The target is a transposase DDE domain-containing protein from Bacillaceae.

Target sequence: MRHELAKRGQHHAYAVVDSMPIELCHAARMYRVKRFQGIADIGLCALKKQWYYGFKLTDQGLPMGYVVTEASCHDRAAAETVMTQIPHPFNLGDNGFISSEWQKKLYEAYQIAFWTPSRKNQKHRPSASWERWLKQKRKVIETVFSVLVDQYRITEIRANSIAGFEVALDGILLAYSLVTLGLVER

Starting minibinder sequence: MSKRELLELVKRSDSPVVMELLKRELYRKYGQDAVDIVNDIVYRSGGSVRMMQDMLNFFINDLQ

Computed backbone of the complex, before any changes:
């Protein structure tokens, strides 16, 4: 099912890889919370520069192109997992994914082009044109995450067990994928 | 030159002469910004012709 849906997806020109936190509690409680202890953990949200307790959703902006990991999972590790499970030849990432060695490995080992902005201190900085073009193409992932949060309430799952939580999470991501493919009306 | 014709040039862009023609046609139609992006693609490809051509195809298909 997952791979068949992914093949039908809107994989026209590129994928955009990014991560978002799935927070399980308010930040004030993250060192005291018992919910899913031993399964969820504490990670850093690089965008907000804030620690959180919960999970990390890493998404390609493609149907079924996601993985959920512990919050402490490194962004590149989670991204590699989703990109090898649901391959797309052209992927765009942000500053959090920059690693020349890793990006070369992706292309040589998996035939995956993974493009990022440059680091501020990089010896060969790309042109402003390149940076502008990349930023514009990456905007789609913000819409994906906004829909998942605002319309599907992916950060507000209230299941009491890890099994129930996983079913709810997978249900949301499947529903999003089916609507994106035009297989059901919203 | 049409987008389809530009894509044909990409197939032979490992030739320096063809690459220069490609850059000249992109400059004429889309300006310096397009040439700058092509130069960045060449740099990021690290000598891999296949990677360079794949990236050039993606970029040119994205042009209006």
């Amino acid at each position: 099912m997952r791979h068949e849906l992914a093949k039908r997806g809107q994989h026209h020109a590129y994928a955009v890889v990014d991560s978002m936190p799935i927070e399980l509690c308010h930040a004030a409680r993250m060192y005291r919370v018992k919910r899913f202890q031993g399964i969820a953990d504490i990670g850093l949200c690089a965008l907000k520069k804030q620690w959180y307790y919960g999970f990390k959703l890493t998404d390609q902006g493609l149907p079924m192109g996601y993985v959920v990991t512990e919050a402490s999972c490194h962004d590149r590790a989670a991204a590699e997992t989703v990109m090898t499970q649901i391959p797309h030849p052209f992927n765009l990432g942000d500053n959090g994914f920059i690693s020349s060695e890793w990006q070369k490995k992706l292309y040589e080992a998996y035939q995956i082009a993974f493009w990022t902005p440059s680091r501020k201190n990089q010896k060969h900085r790309p042109s402003a044109s390149w940076e502008r073009w990349l930023k514009q193409k990456r905007k789609v992932i913000e819409t994906v995450f906004s829909v998942l949060v605002d319309q599907y309430r992916i950060t507000e799952i209230r299941a009491n067990s890890i099994a129930g939580f996983e079913v709810a999470l997978d249900g949301i991501l499947l529903a999003y994928s089916l609507v994106t493919l035009g297989l059901v009306e919203r | 030159m049409s987008k389809r014709e530009l894509l044909e040039l990409v197939k032979r862009s490992d030739s320096p002469v063809v690459m220069e023609l490609l850059k000249r046609e992109l400059y004429r139609k889309y300006g310096q910004d397009a040439v700058d992006i092509v130069n960045d693609i060449v740099y990021r490809s690290g000598g891999s012709v296949r990677m360079m051509q794949d990236m050039l195809n993606f970029f040119i298909n994205d042009l209006q």

All structures and effects on binding described here were computed, and none was measured in an experiment.

## Design 1: Asp40Glu + Met55Phe

Asp40Glu + Met55Phe gave a better predicted binder than the starting design and became the current lead. On the binder's third helix, Asp40 had hydrogen-bonded to target Ser127. The longer glutamate bonded to target His124 instead, still resting against Pro126 and Trp130. On the fourth helix, Phe55 kept methionine's contact with target Trp115 and added Phe90. Greater reach and a larger aromatic surface may both have helped, but this design could not separate them.

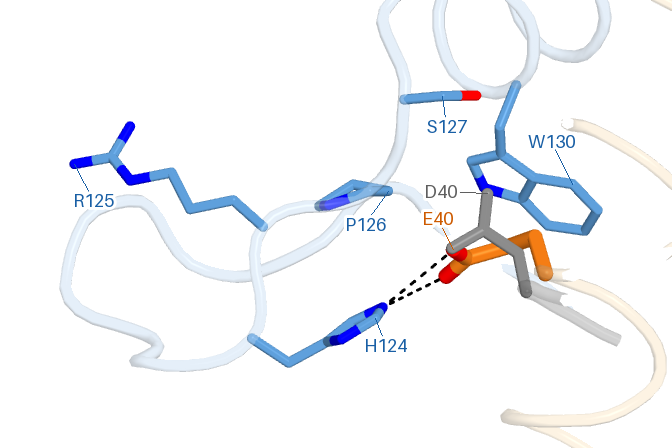
Asp40Glu near target His124, Pro126, Ser127 and Trp130, with the old side chain gray, the new one orange and target residues blue. Each close-up shows one of several predicted models, with close polar atoms joined by dashes; the text follows the consensus of the predictions, so the two can differ.

## Design 2: Arg44Tyr

Arg44Tyr, on the third helix, was predicted to be deleterious. Arginine had hydrogen-bonded to target Ser118 and the backbone of Thr116 while lying against Trp130. Tyrosine lost those bonds and touched Trp115 and Trp130. Its rigid ring may have fitted this space poorly.

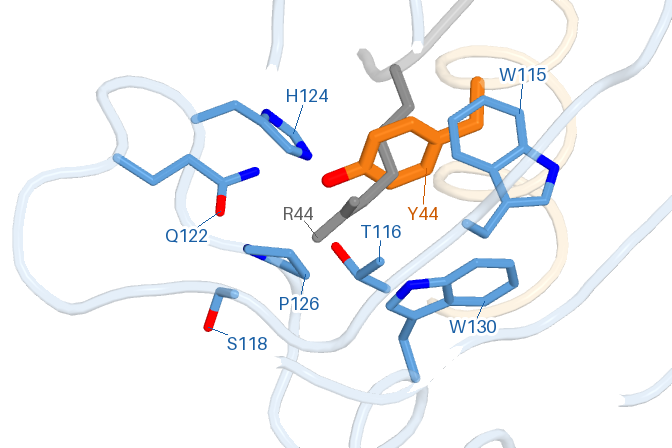
Arg44Tyr beside target Trp115, Thr116, Ser118 and Trp130.

## Design 3: Arg44Leu

Arg44Leu was predicted to be beneficial and was carried forward. Leucine also gave up arginine's hydrogen bonds, so their loss alone could not explain the tyrosine result. It nestled against target Trp115, Ser118 and Trp130, while binder Glu40 gained bonds to Ser118 and the Ser127 backbone. A compact hydrophobic side chain probably suited the tryptophans and left room for the glutamate to take over at Ser118.

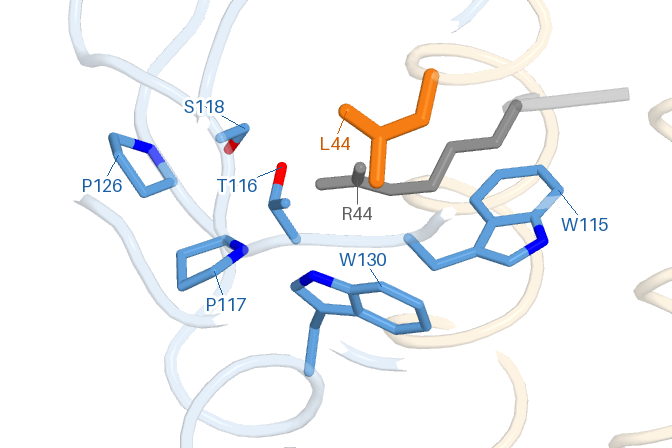
Arg44Leu among target Trp115, Ser118 and Trp130.

## Design 4: Met51Val

With Met51Val, the design was a far poorer predicted binder than the current lead. Met51, on the fourth helix, had lain against target Tyr107 and Trp115. The variant could not be placed reliably on the target, so its contacts were unknown. Valine is shorter and less favorable in helices, and either property could have mattered.

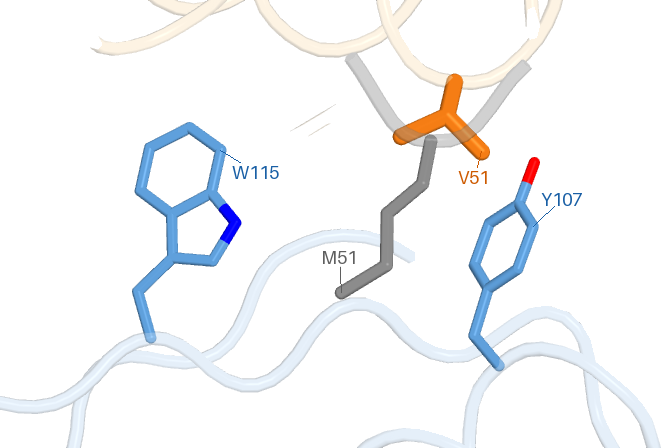
Met51Val with target Tyr107 and Trp115.

## Design 5: Ile37Val

Trimming the third helix with Ile37Val produced a poorer predicted binder. Isoleucine had touched target Ser129, Trp130 and Trp133. Valine no longer reached Trp133, and binder Asp62 also stopped packing against that ring. The missing methyl group apparently helped fill the space beside the tryptophans.

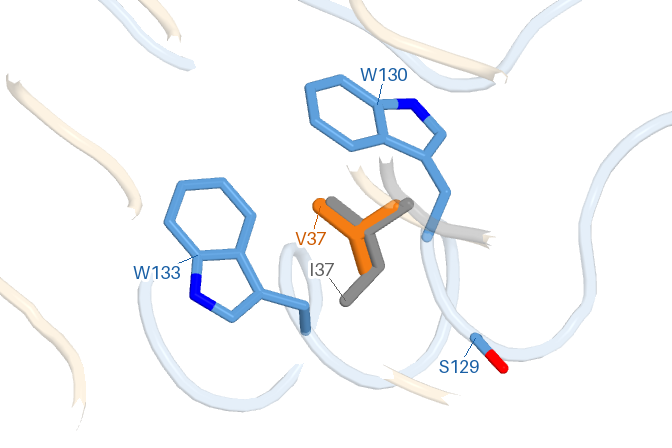
Ile37Val next to target Ser129, Trp130 and Trp133.

## Design 6: Ser45Ala + Met51Val

Ser45Ala + Met51Val was predicted to be strongly deleterious. Ser45, on the third helix, had only grazed target Trp115, and alanine made no lasting contact. Val51 kept target Tyr107 but lost Trp115, and binder Glu40 lost its bonds to Ser118 and Ser127. Given design 4, the valine was probably enough to account for the decline.

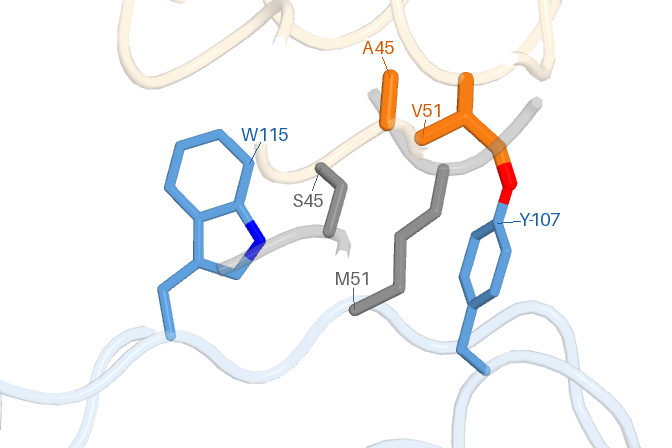
Ser45Ala + Met51Val near target Tyr107 and Trp115.

## Design 7: Ala34Val + Gly46Gln + Met51Val

Ala34Val + Gly46Gln + Met51Val also made a much poorer predicted binder. Position 34, on the third helix, stayed clear of the target. In the following loop, Gly46 had brushed target Lys104, whereas glutamine found no stable partner. Val51 again touched target Tyr107 without reaching Trp115, and the same Glu40 bonds disappeared, leaving the valine as the likeliest cause.

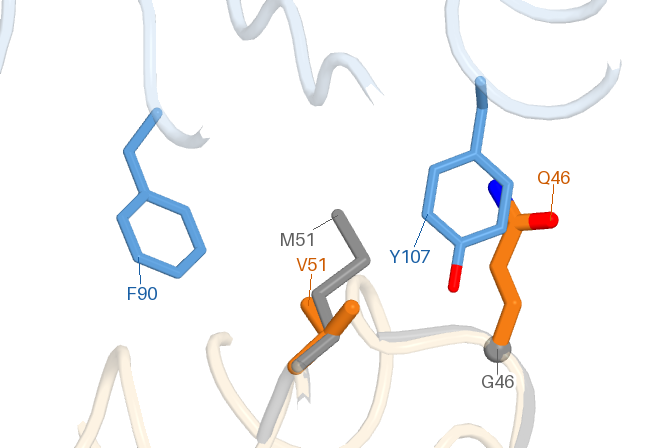
Met51Val and Gly46Gln with target Phe90 and Tyr107, the old binder superimposed on the new pose.

## Design 8: Phe58Met

Phe58Met, on the fourth helix, was predicted to be highly deleterious. Both side chains touched target Ala13, Tyr14, Phe90 and Trp133, so the local contacts did not explain the result. A flexible methionine may have filled this aromatic patch less snugly than a flat ring. Farther away, binder Glu40 lost its bonds to Ser118 and Ser127.

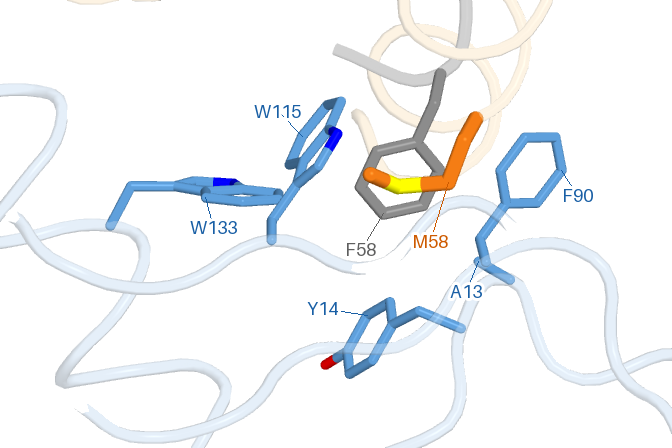
Phe58Met among target Ala13, Tyr14, Phe90 and Trp133.

## Design 9: Glu40Asp

The reversion Glu40Asp yielded a far poorer predicted binder. Aspartate bonded to both the side chain and backbone of target Ser127, but lost glutamate's bonds to Ser118 and His124. Binder Tyr43 also lost its hydrogen bond to target Asn121. Since the charge was unchanged, glutamate's value in the current lead probably lay in its reach across this target loop.

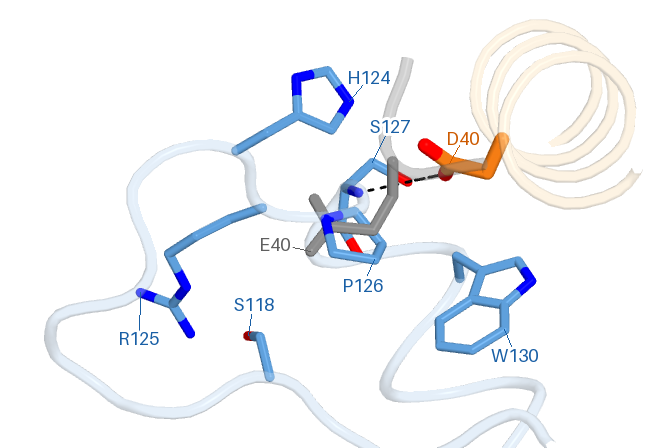
Glu40Asp beside target Ser118, His124, Ser127 and Trp130.

## Design 10: Ser45Ala + Leu63Ile

For Ser45Ala + Leu63Ile, the predicted effect was strongly deleterious. Position 45 lost its faint contact with target Trp115, and position 63, in the binder's tail, had no persistent contact before or after. Elsewhere, binder Met51 slipped off Trp115, and Phe55 left Trp130 and Trp133 while gaining Ala113. This suggested an indirect shift of the fourth helix, attributable to neither substitution individually.

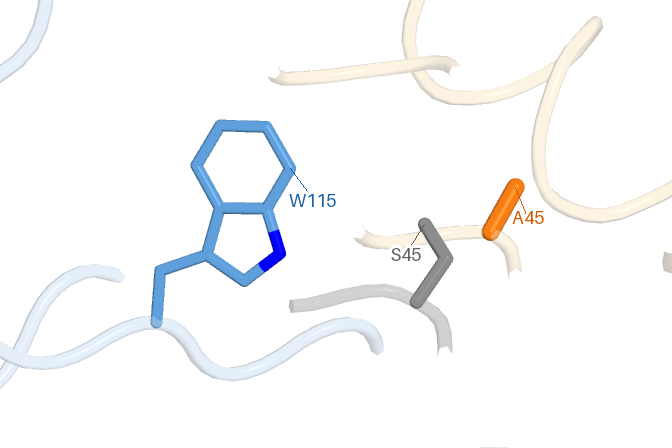
Ser45Ala near target Trp115.

## Design 11: Ser45Ala + Met51Val + Asn57Glu

Ser45Ala + Met51Val + Asn57Glu was a much poorer predicted binder than the current lead. Position 57, on the fourth helix, did not engage the target as either residue. Otherwise the losses echoed design 6: positions 45 and 51 left target Trp115, and binder Glu40 let go of Ser118 and Ser127. The added charge could not be judged separately.

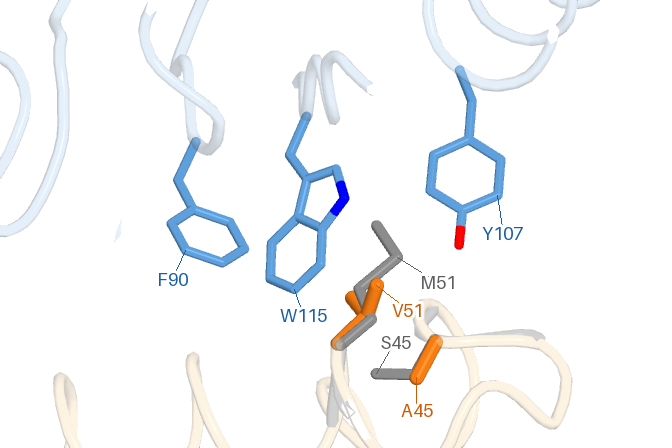
Met51Val and Ser45Ala with target Phe90, Tyr107 and Trp115, the old binder overlaid on the new pose.

## Design 12: Leu9Ile + Arg50Lys + Phe55Met

Together, Leu9Ile + Arg50Lys + Phe55Met were predicted to be very deleterious. Position 9, on the first helix, remained outside the interface. On the fourth helix, Lys50 still leaned on target Tyr107 but lacked arginine's hydrogen bonds to Tyr107 and Gln111. Phe55 had spanned target Leu92, Trp115, Trp130 and Trp133, whereas methionine retained only Trp115. Binder Glu40 again lost its Ser118 and Ser127 bonds. Losing either the guanidinium group or the ring could have been costly.

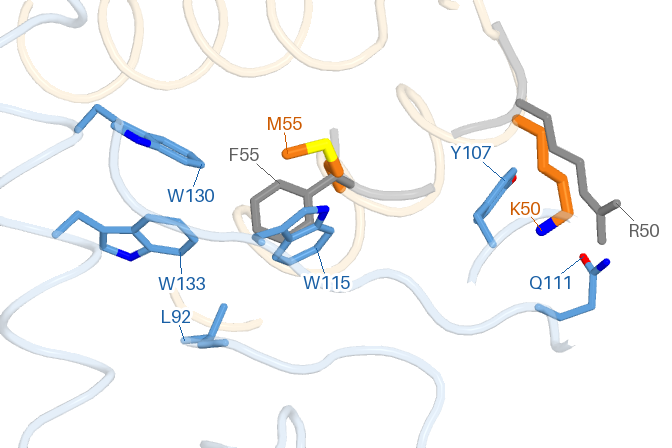
Phe55Met and Arg50Lys near target Leu92, Tyr107, Gln111, Trp115, Trp130 and Trp133.

## Design 13: Ile41Val + Met51Val

Ile41Val + Met51Val was predicted to be deleterious, though less severely than the earlier Val51 designs. Ile41, on the third helix, had skimmed target Trp115 and Trp130, and valine skimmed only Trp130. Val51 again missed Trp115, and binder Glu40 lost the same bonds. Binder Asp36 gained a hydrogen bond to target Ser129, which may have softened the loss.

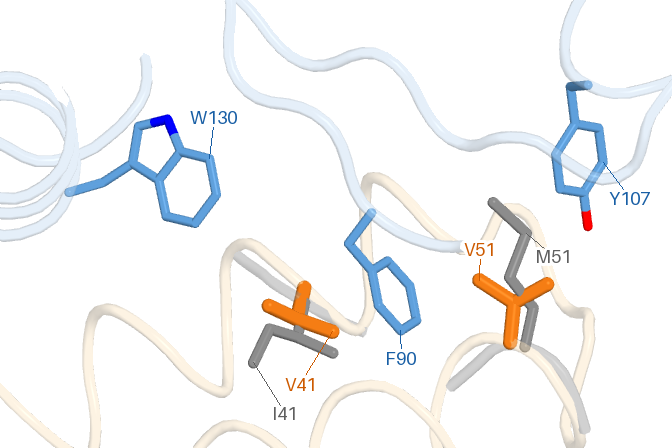
Met51Val and Ile41Val with target Phe90, Tyr107 and Trp130, the old binder superimposed on the new pose.

## Design 14: Glu40Ala + Tyr43Gln + Met51Val

A far poorer predicted binder resulted from Glu40Ala + Tyr43Gln + Met51Val. No dependable pose emerged, so new contacts could not be assessed. Alanine could not supply Glu40's side-chain hydrogen bonds, and glutamine lacked the ring with which binder Tyr43 had met target His124. Met51Val alone had already made the pose uncertain, so the cost of the other substitutions remained unknown.

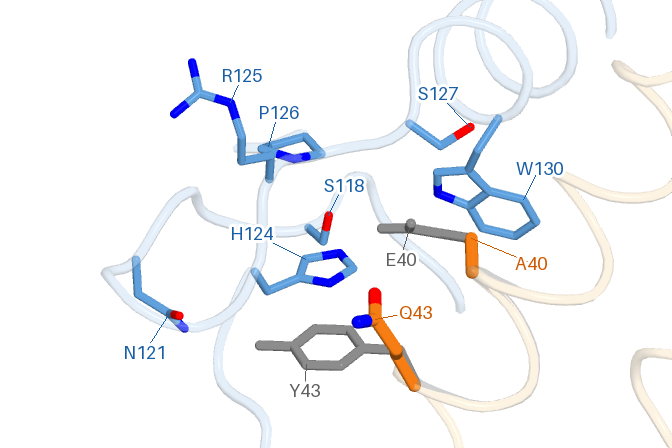
Glu40Ala and Tyr43Gln beside target Ser118, Asn121, His124 and Ser127, the variant overlaid on the earlier design's pose.

## Design 15: Ile41Val + Gly46Gln + Gln53Tyr

Ile41Val + Gly46Gln + Gln53Tyr was predicted to be beneficial and replaced the current lead. Val41 settled against target Trp115 and Trp130, which isoleucine had only skimmed. Where glycine had brushed target Lys104, Gln46 rested on Lys104 and Ser100 and hydrogen-bonded to the Ser100 backbone. Position 53, on the fourth helix, stayed off the target. The gain came despite binder Glu40 losing its Ser127 backbone bond and Asp62 leaving Trp133. No substitution was isolated, but the new contacts at 41 and 46 had not formed alongside Val51, suggesting that they depended on the surrounding fit.

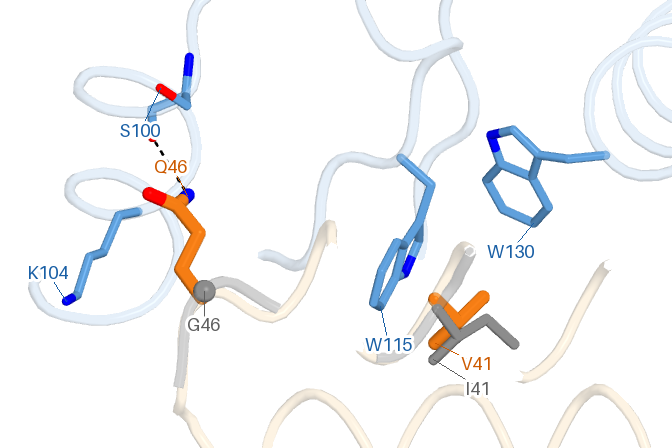
Ile41Val and Gly46Gln with target Ser100, Lys104, Trp115 and Trp130.

## What the predictions favor

Design 15 was the best overall, a far better predicted binder than the start, with a confidently modelled interface. It carried Asp40Glu, Ile41Val, Arg44Leu, Gly46Gln, Gln53Tyr and Met55Phe.

Final sequence: MSKRELLELVKRSDSPVVMELLKRELYRKYGQDAVDIVNEVVYLSQGSVRMMYDFLNFFINDLQ

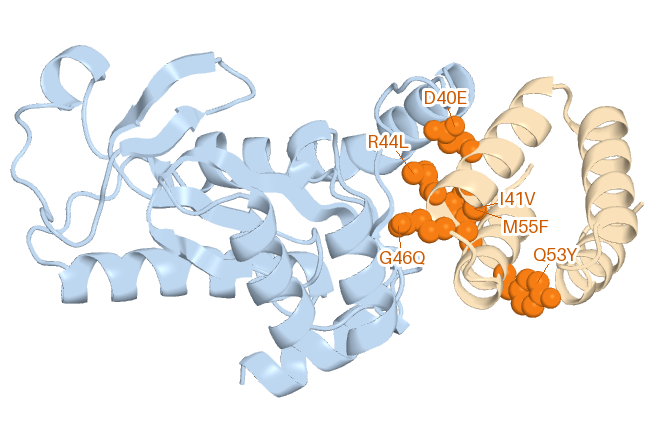
The final complex, with the target pale blue, the binder pale orange and side chains that differ from the start shown as orange spheres.

The predictions favor a hydrophobic face, built from the binder's third and fourth helices, covering target Phe90, Tyr107, Trp115, Trp130 and Trp133. Single substitutions support isoleucine at binder position 37, compact leucine at 44, long methionine at 51 and aromatic phenylalanine at 58. Phe55 and Val41 also suit this surface, although both were tested only in combinations.

Around that face, the best-supported polar residue is binder Glu40, long enough to bond to target Ser118 and His124. The final model also pairs binder Asp33 with target Arg132, Asp62 with Lys137, Tyr43 with Asn121, Gln46 with Ser100 and Arg50 with Tyr107, though their individual contributions were not established.

The predictions argue against shortening binder positions 37, 40 or 51, placing tyrosine at 44, or removing the ring at 58. They also advise caution with conservative substitutions at the margins, which can accompany lost packing in the center.